Mutating a minibinder against a MerR family transcriptional regulator

The target is a MerR family transcriptional regulator from Actinomycetes, possibly one domain of it.

Target sequence: MTTVYALAVPARLSLDRFARQANLHPVMVRRYVALGLLDCSRDAAGELWFSPAAVRRVARVQRLHTDLSLNYTAIGLVMDLLDRVDELESALRRSQARGHEPADPEVPGSAA

Starting binder: MPSEEDEDELERIQRRNNEAAVEAYRDYNEAVKSGGLSPEEALEVIRESLSKIFKNPSLLRRFLRS

A model of the two together, with the target as the first chain:
Amino acid sequence: MTTVYALAVPARLSLDRFARQANLHPVMVRRYVALGLLDCSRDAAGELWFSPAAVRRVARVQRLHTDLSLNYTAIGLVMDLLDRVDELESALRRSQARGHEPADPEVPGSAA
Amino acid sequence: MPSEEDEDELERIQRRNNEAAVEAYRDYNEAVKSGGLSPEEALEVIRESLSKIFKNPSLLRRFLRS
Repeated sequence: MTTVYALAVPARLSLDRFARQANLHPVMVRRYVALGLLDCSRDAAGELWFSPAAVRRVARVQRLHTDLSLNYTAIGLVMDLLDRVDELESALRRSQARGHEPADPEVPGSAA
Repeated sequence: MPSEEDEDELERIQRRNNEAAVEAYRDYNEAVKSGGLSPEEALEVIRESLSKIFKNPSLLRRFLRS
């Protein structure tokens, strides 16, 4: 049986539902969006929609603000650095396992 | 018993933490922009800067795992 069930993961959360799940007032959710700390989408009616994965990002923002007394501008920069750490670590792990990934056979380095 | 001098000290610590975050971000961007850093070297730059921001290693470790 190869049928892939549609996962029960909601595609997006409304502002009110996202705010409840993130334990953050909707006013602050809108502020995080305006500050670039959260991504959201806007539909034709102007409603905001949020990824469920972003609930964890809100928790990180809140901890940075509370634990390190960072202002929201600095929090945005730290969040970008943390994302970049994850990307670089993934790239290093992929490079270490590159014996599994084929070399690019289309251009065998003949441009000398 | 907090005083105005204690409040001034707290503000200075907060400013230093904010400045460290900005500096870490700039250091990373400058290193990557100039080219010649491997992913490993770039990671070292970011981790060093984050360690100065996160003075408690337990806190940084928990943050990276979440």

All structures here, and all judgments of whether a mutation helps, hurts or preserves binding, are computed rather than measured.

Round 1 makes Y28D, R47K and F54M in the binder, and predicted affinity falls steeply. Originally, Y28 lies against target L81 and hydrogen-bonds to target R84, R47 forms a salt bridge with target E89, and F54 nestles among target L64, L68 and V78. The variant cannot be placed reliably on the target, so the loss of both aromatic rings is only a plausible cause.

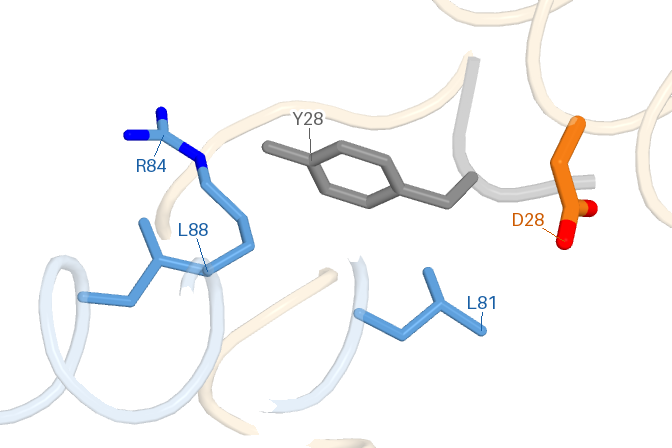
Y28D laid onto the earlier pose near target L81, R84 and L88, with the old side chain gray, the new one orange and target residues blue. Each close-up shows one of several predicted models, with close polar atoms joined by dashes; only those that persist from model to model count as bonds in the text.

Round 2 tries Q14D, A21Y and L43M, and scores far below the start. Q14 had touched target S69, A21 sat against target A74, and L43 met target V85, L88 and E89. No dependable complex emerges. Tyrosine may be too bulky for the alanine's spot, but its effect is not isolated.

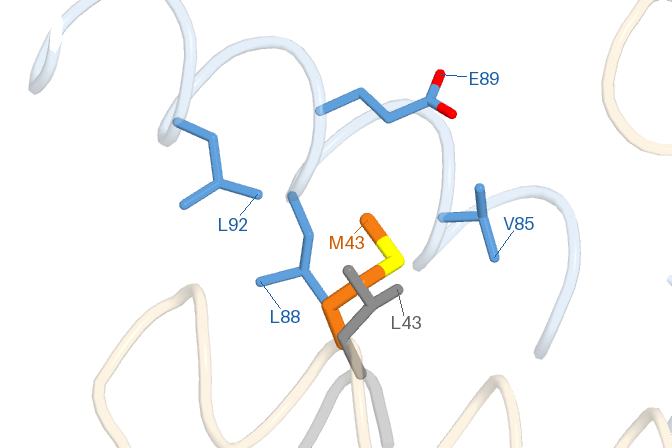
L43M beside target V85, L88, E89 and L92.

With Y25W, E40R, R47L and F63K in round 3, predicted affinity falls. W25 keeps target L77 and L81 but loses D80, R40 only grazes target L92, and L47 gives up the salt bridge. K63 pairs with target D67 but abandons the ring's packing against target R60, R63, L64 and L82. The new charge pair apparently cannot cover these losses.

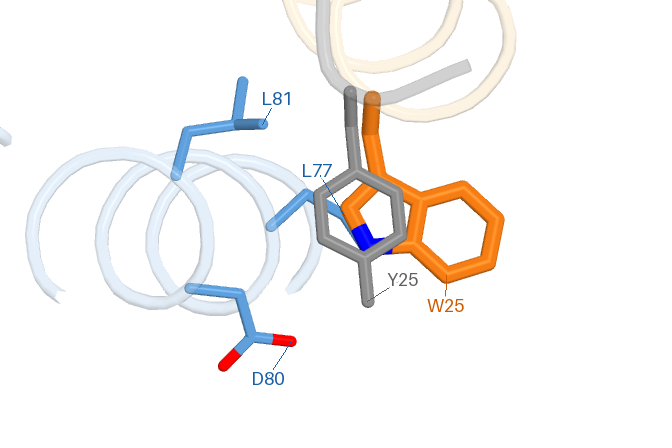
Y25W beside target L77, D80 and L81.

Round 4, with Q14D, L43V and L50A, scores far below the start and yields no trustworthy binding geometry. On the binder's second helix, L43 had rested on target V85 and L88, while L50 lightly brushed target V78, L81, L82 and V85. Shortening both may leave this hydrophobic stretch poorly covered, although Q14D, shared with round 2, could also contribute.

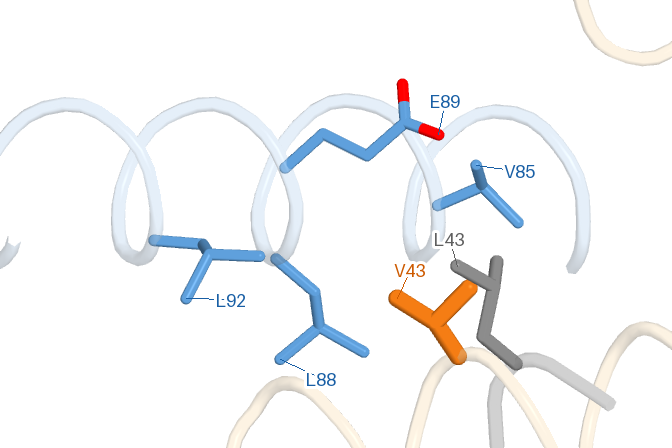
L43V near target V85, L88, E89 and L92.

Round 5 combines Q14W, Y25S, L50M and S66D, and predicted affinity drops. M50 settles against target L81 and L82, but little S25 retains only target L77, W14 loosens from target S69, and D66 loses serine's hydrogen bonds to target R60 and R63. Any benefit from methionine seems to be outweighed.

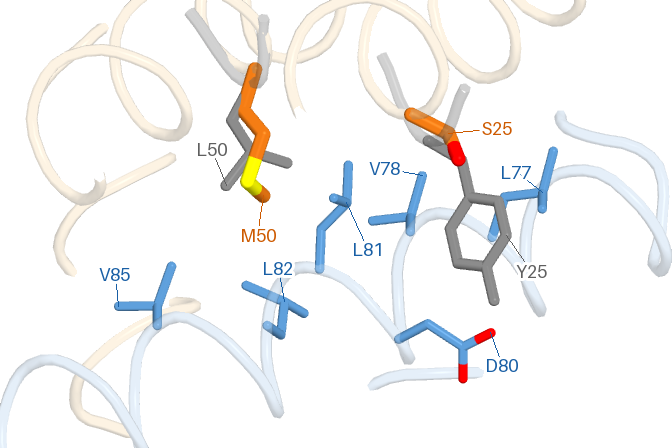
L50M and Y25S with target L77, D80, L81 and L82.

A24V, R47K and S66R make up round 6, which scores below the start. Binder position 24 still hardly reaches target L81, and K47 preserves the bridge to target E89. The clearest difference is that R66, at the binder's tail, lies against target R60, suggesting repulsion between positive charges.

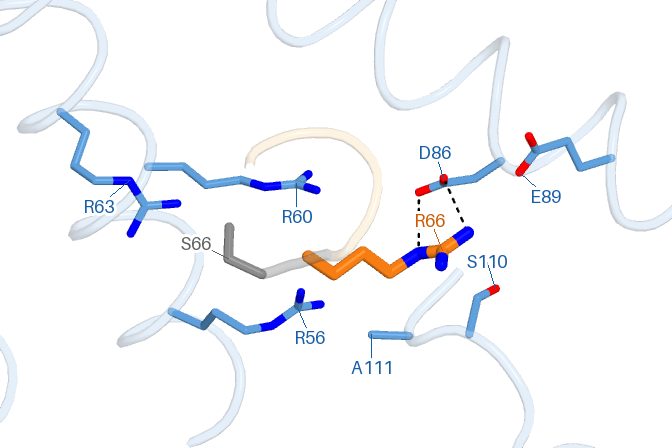
S66R with nearby target residues, including R56, R60 and R63.

Round 7 brings Y25H, P39E and I46A, and predicted affinity rises. On the first helix, H25 stays against target L77 and hydrogen-bonds to target D80. On the second, E39 reaches target L88 as well as L92. A46 gives up most of isoleucine's contact with target L81, R84 and V85, but binder L50 now sits firmly on target L81 and L82, and binder L64 meets target V85. A smaller residue may let its neighbors settle closer, though no single mutation can be credited. All three carry forward in the best design so far.

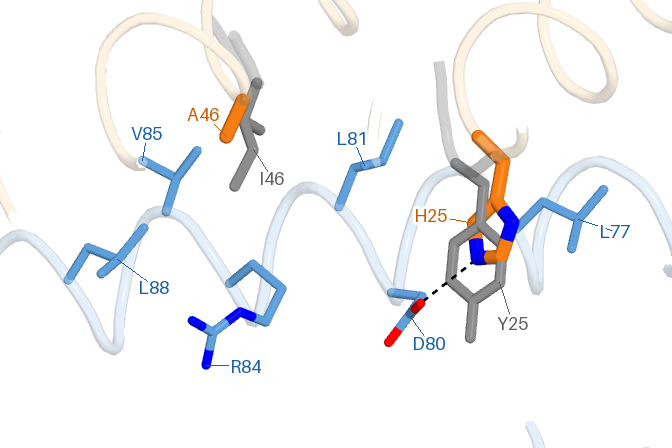
Y25H and I46A with target L77, D80, L81, R84 and V85.

Round 8 adds I13L, N29V and E40A, leaving predicted affinity essentially unchanged. Binder positions 13 and 29 make no lasting target contact before or after. A40 largely lets go of target L92, which suggests that glutamate's contact there is dispensable. The mutations are not kept.

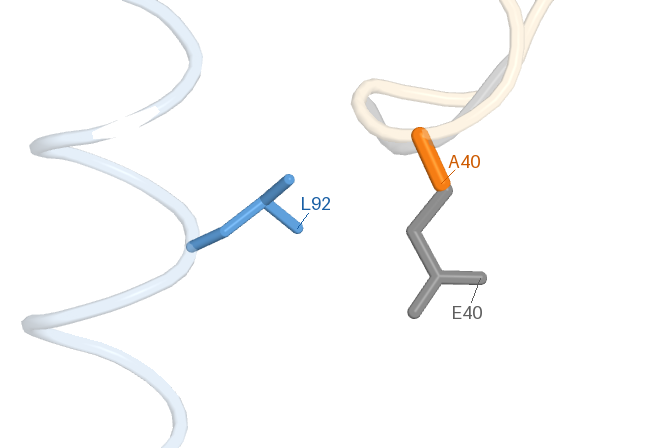
E40A beside target L92.

After N17A, A46N and R62M in round 9, predicted affinity falls sharply. Alanine cannot make N17's side-chain hydrogen bond to the backbone of target L68, and N46 would put a polar amide near hydrophobic target V85. Either might outweigh removing R62's charge from beside target R63, but the modelled complex is too uncertain to tell.

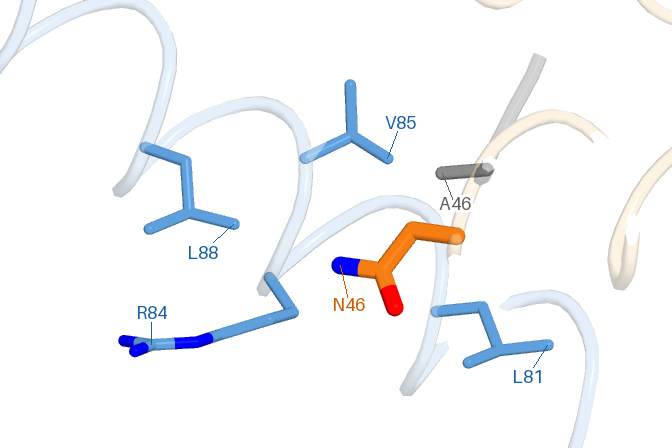
A46N near target L81, R84, V85 and L88.

Round 10 tests H25I, L43V, L50Y and S66Y, and scores far below the best design so far, again without a reliable placement. Isoleucine cannot reproduce histidine's hydrogen bond to target D80, and the tyrosines add bulk where L50 met target leucines and S66 bonded to target arginines. Every variant replacing L43 has fared very poorly, though always alongside other mutations.

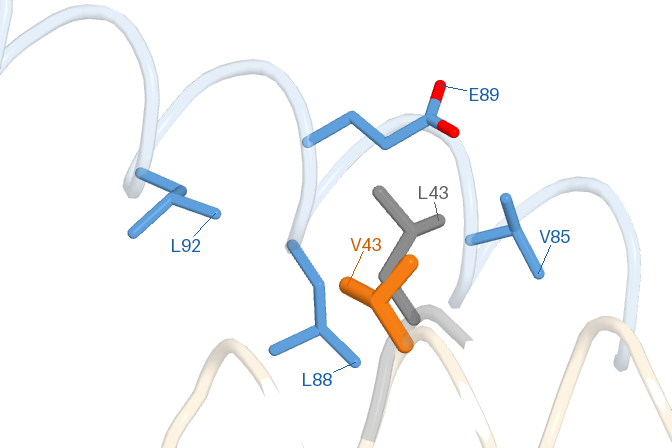
L43V with target V85, L88, E89 and L92.

Round 11 introduces Q14N, N17D and L64K, and predicted affinity falls. K64 trades hydrophobic contact with target V85 for a salt bridge to target E89. Meanwhile, N14 slips away from target S69, and D17 loses the bond to target L68's backbone. Aspartate lacks asparagine's amide donor, which may explain that loss.

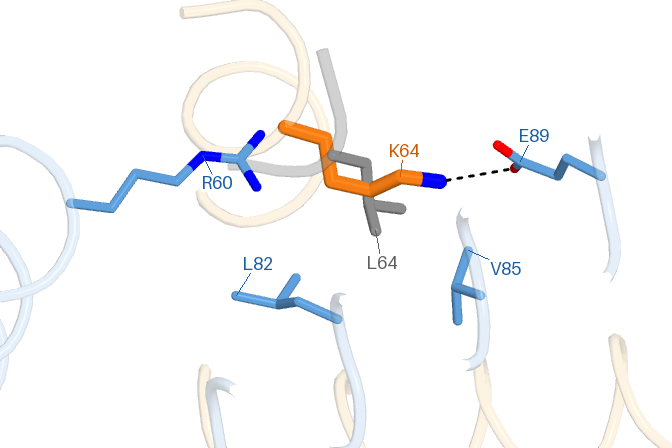
Binder L64K among target R60, L82, V85 and E89.

In round 12, A21L, L64W and S66W score far below the best design so far. L21 extends from target A74 to L77 and V78, W64 adds target L82 and a hydrogen bond to D86, and W66 leans on target R60 and R63 without serine's hydrogen bonds. Elsewhere, binder N18, I53 and F54 lose their packing with target L70, V78 and L64, respectively. The added bulk seems to gain local contacts at the expense of the wider fit.

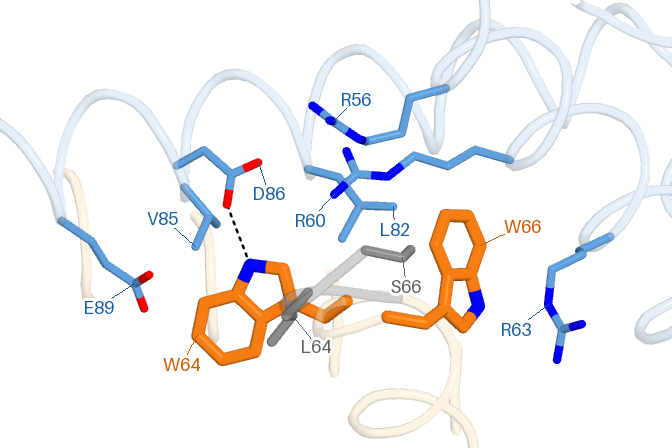
Binder L64W and S66W with target R60, R63, L82, V85 and D86.

Round 13 makes Y28Q, R47Y and F63W, and predicted affinity goes down. Q28 stays against target L81 and R84 but loses its hydrogen bond, while Y47 reduces the salt bridge with target E89 to a hydrogen bond. W63 bonds to target D67 but leaves L82, and F54 parts from target V78. Weaker polar pairing and thinner hydrophobic packing could both matter.

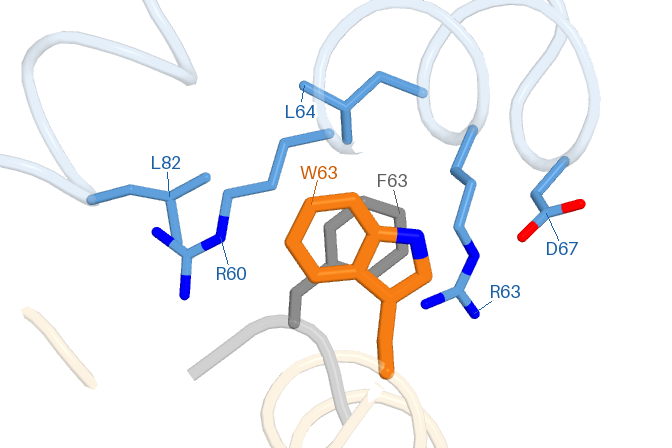
F63W among target R60, R63, L64, D67 and L82.

With E4D, A42Q, S49A and F63Y in round 14, predicted affinity rises. On the third helix, Y63 preserves phenylalanine's packing, including target L82, and adds hydrogen bonds to target D67 and the backbone of target R63 and L64. Unlike lysine or tryptophan, it reaches the aspartate without sacrificing that packing. Q42 keeps target L88 and bonds to target R84, A49 rests more firmly on target L81, and D4 stays off the interface. Binder L59 also meets target D67, while S66 loses its bonds to target R60 and R63. The gain belongs to the set, and all four mutations are kept.

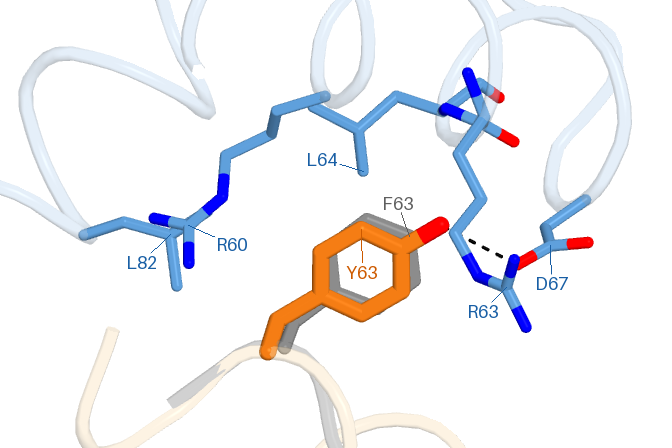
F63Y among target R60, R63, L64, D67 and L82.

Round 15 tries Q14S, I53V and S66D, and scores about level with the best design so far. S14 hydrogen-bonds to the backbone of target S69 and D66 forms a salt bridge with target R63, but the shorter V53 scarcely reaches target V78. Polar gains may offset lost packing. None is carried forward.

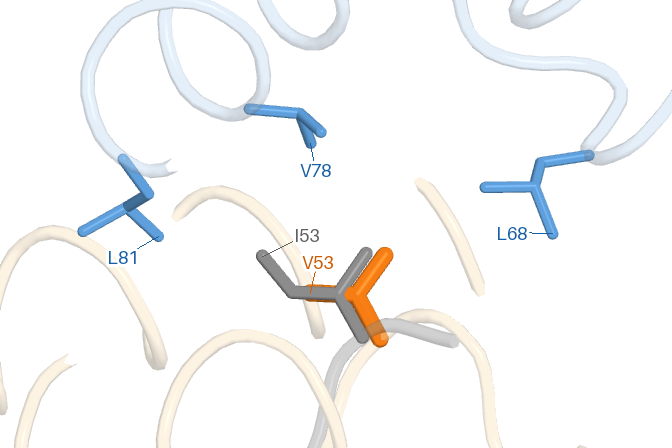
I53V near target L68, V78 and L81.

Round 16 combines E39D, E40L, A49R and L50Y, and predicted affinity falls a long way. D39 and L40 keep their predecessors' contacts, but R49 loses target L81, a poor partner for a charge. Y50 adds target V85 and bonds to the backbone of target L81 and L82, yet binder F54, L59 and Y63 lose packing with target V78, D67 and R60, respectively. The larger ring may wedge the surfaces apart.

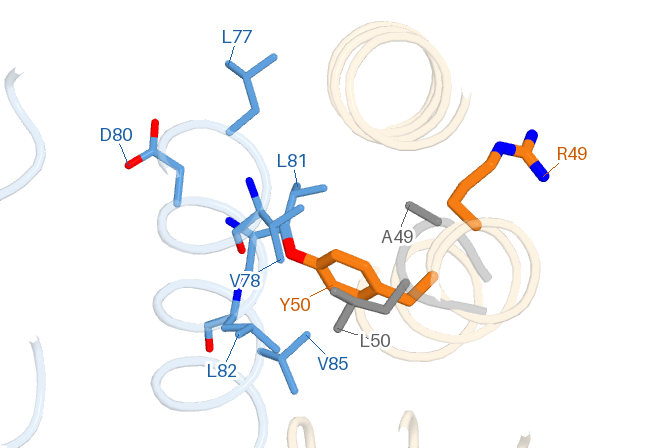
L50Y and A49R with target V78, L81, L82 and V85.

The best design overall comes from round 14 and carries E4D, Y25H, P39E, A42Q, I46A, S49A and F63Y. Its predicted affinity is far above the start's, and its interface is modelled with confidence.

Final binder: MPSDEDEDELERIQRRNNEAAVEAHRDYNEAVKSGGLSEEEQLEVAREALSKIFKNPSLLRRYLRS

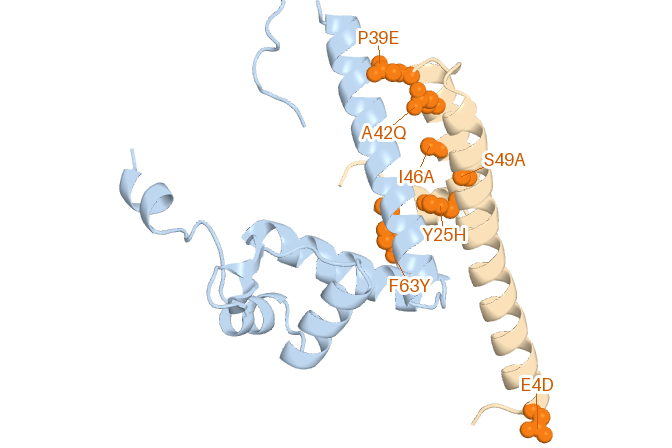
The final complex, with the target pale blue, the binder pale orange and side chains that differ from the start as orange spheres.

The predictions favor a binder that covers the target's hydrophobic helical surface with closely fitted side chains, although these preferences are inferred from grouped mutations. That means binder L43 against target V85 and L88, A49 and L50 around target L81, and I53 and F54 around target V78, with alanine sufficient at binder position 46. At binder position 63, tyrosine combines ring packing with a hydrogen bond to target D67. Histidine suits binder position 25, covering target L77 and L81, though its bond to target D80 is absent from the final model.

Around that core, the favored polar partners are binder N17 and N18 for the backbone of target L68 and N71, Y28 and Q42 for target R84, and R47 for target E89. The predictions argue against replacing binder L43 or N17, adding bulk at binder position 21, putting tyrosine at 50, or placing positive or aromatic residues at 66 beside the target's arginines. A new contact tends to accompany higher predicted affinity only when the surrounding packing largely survives.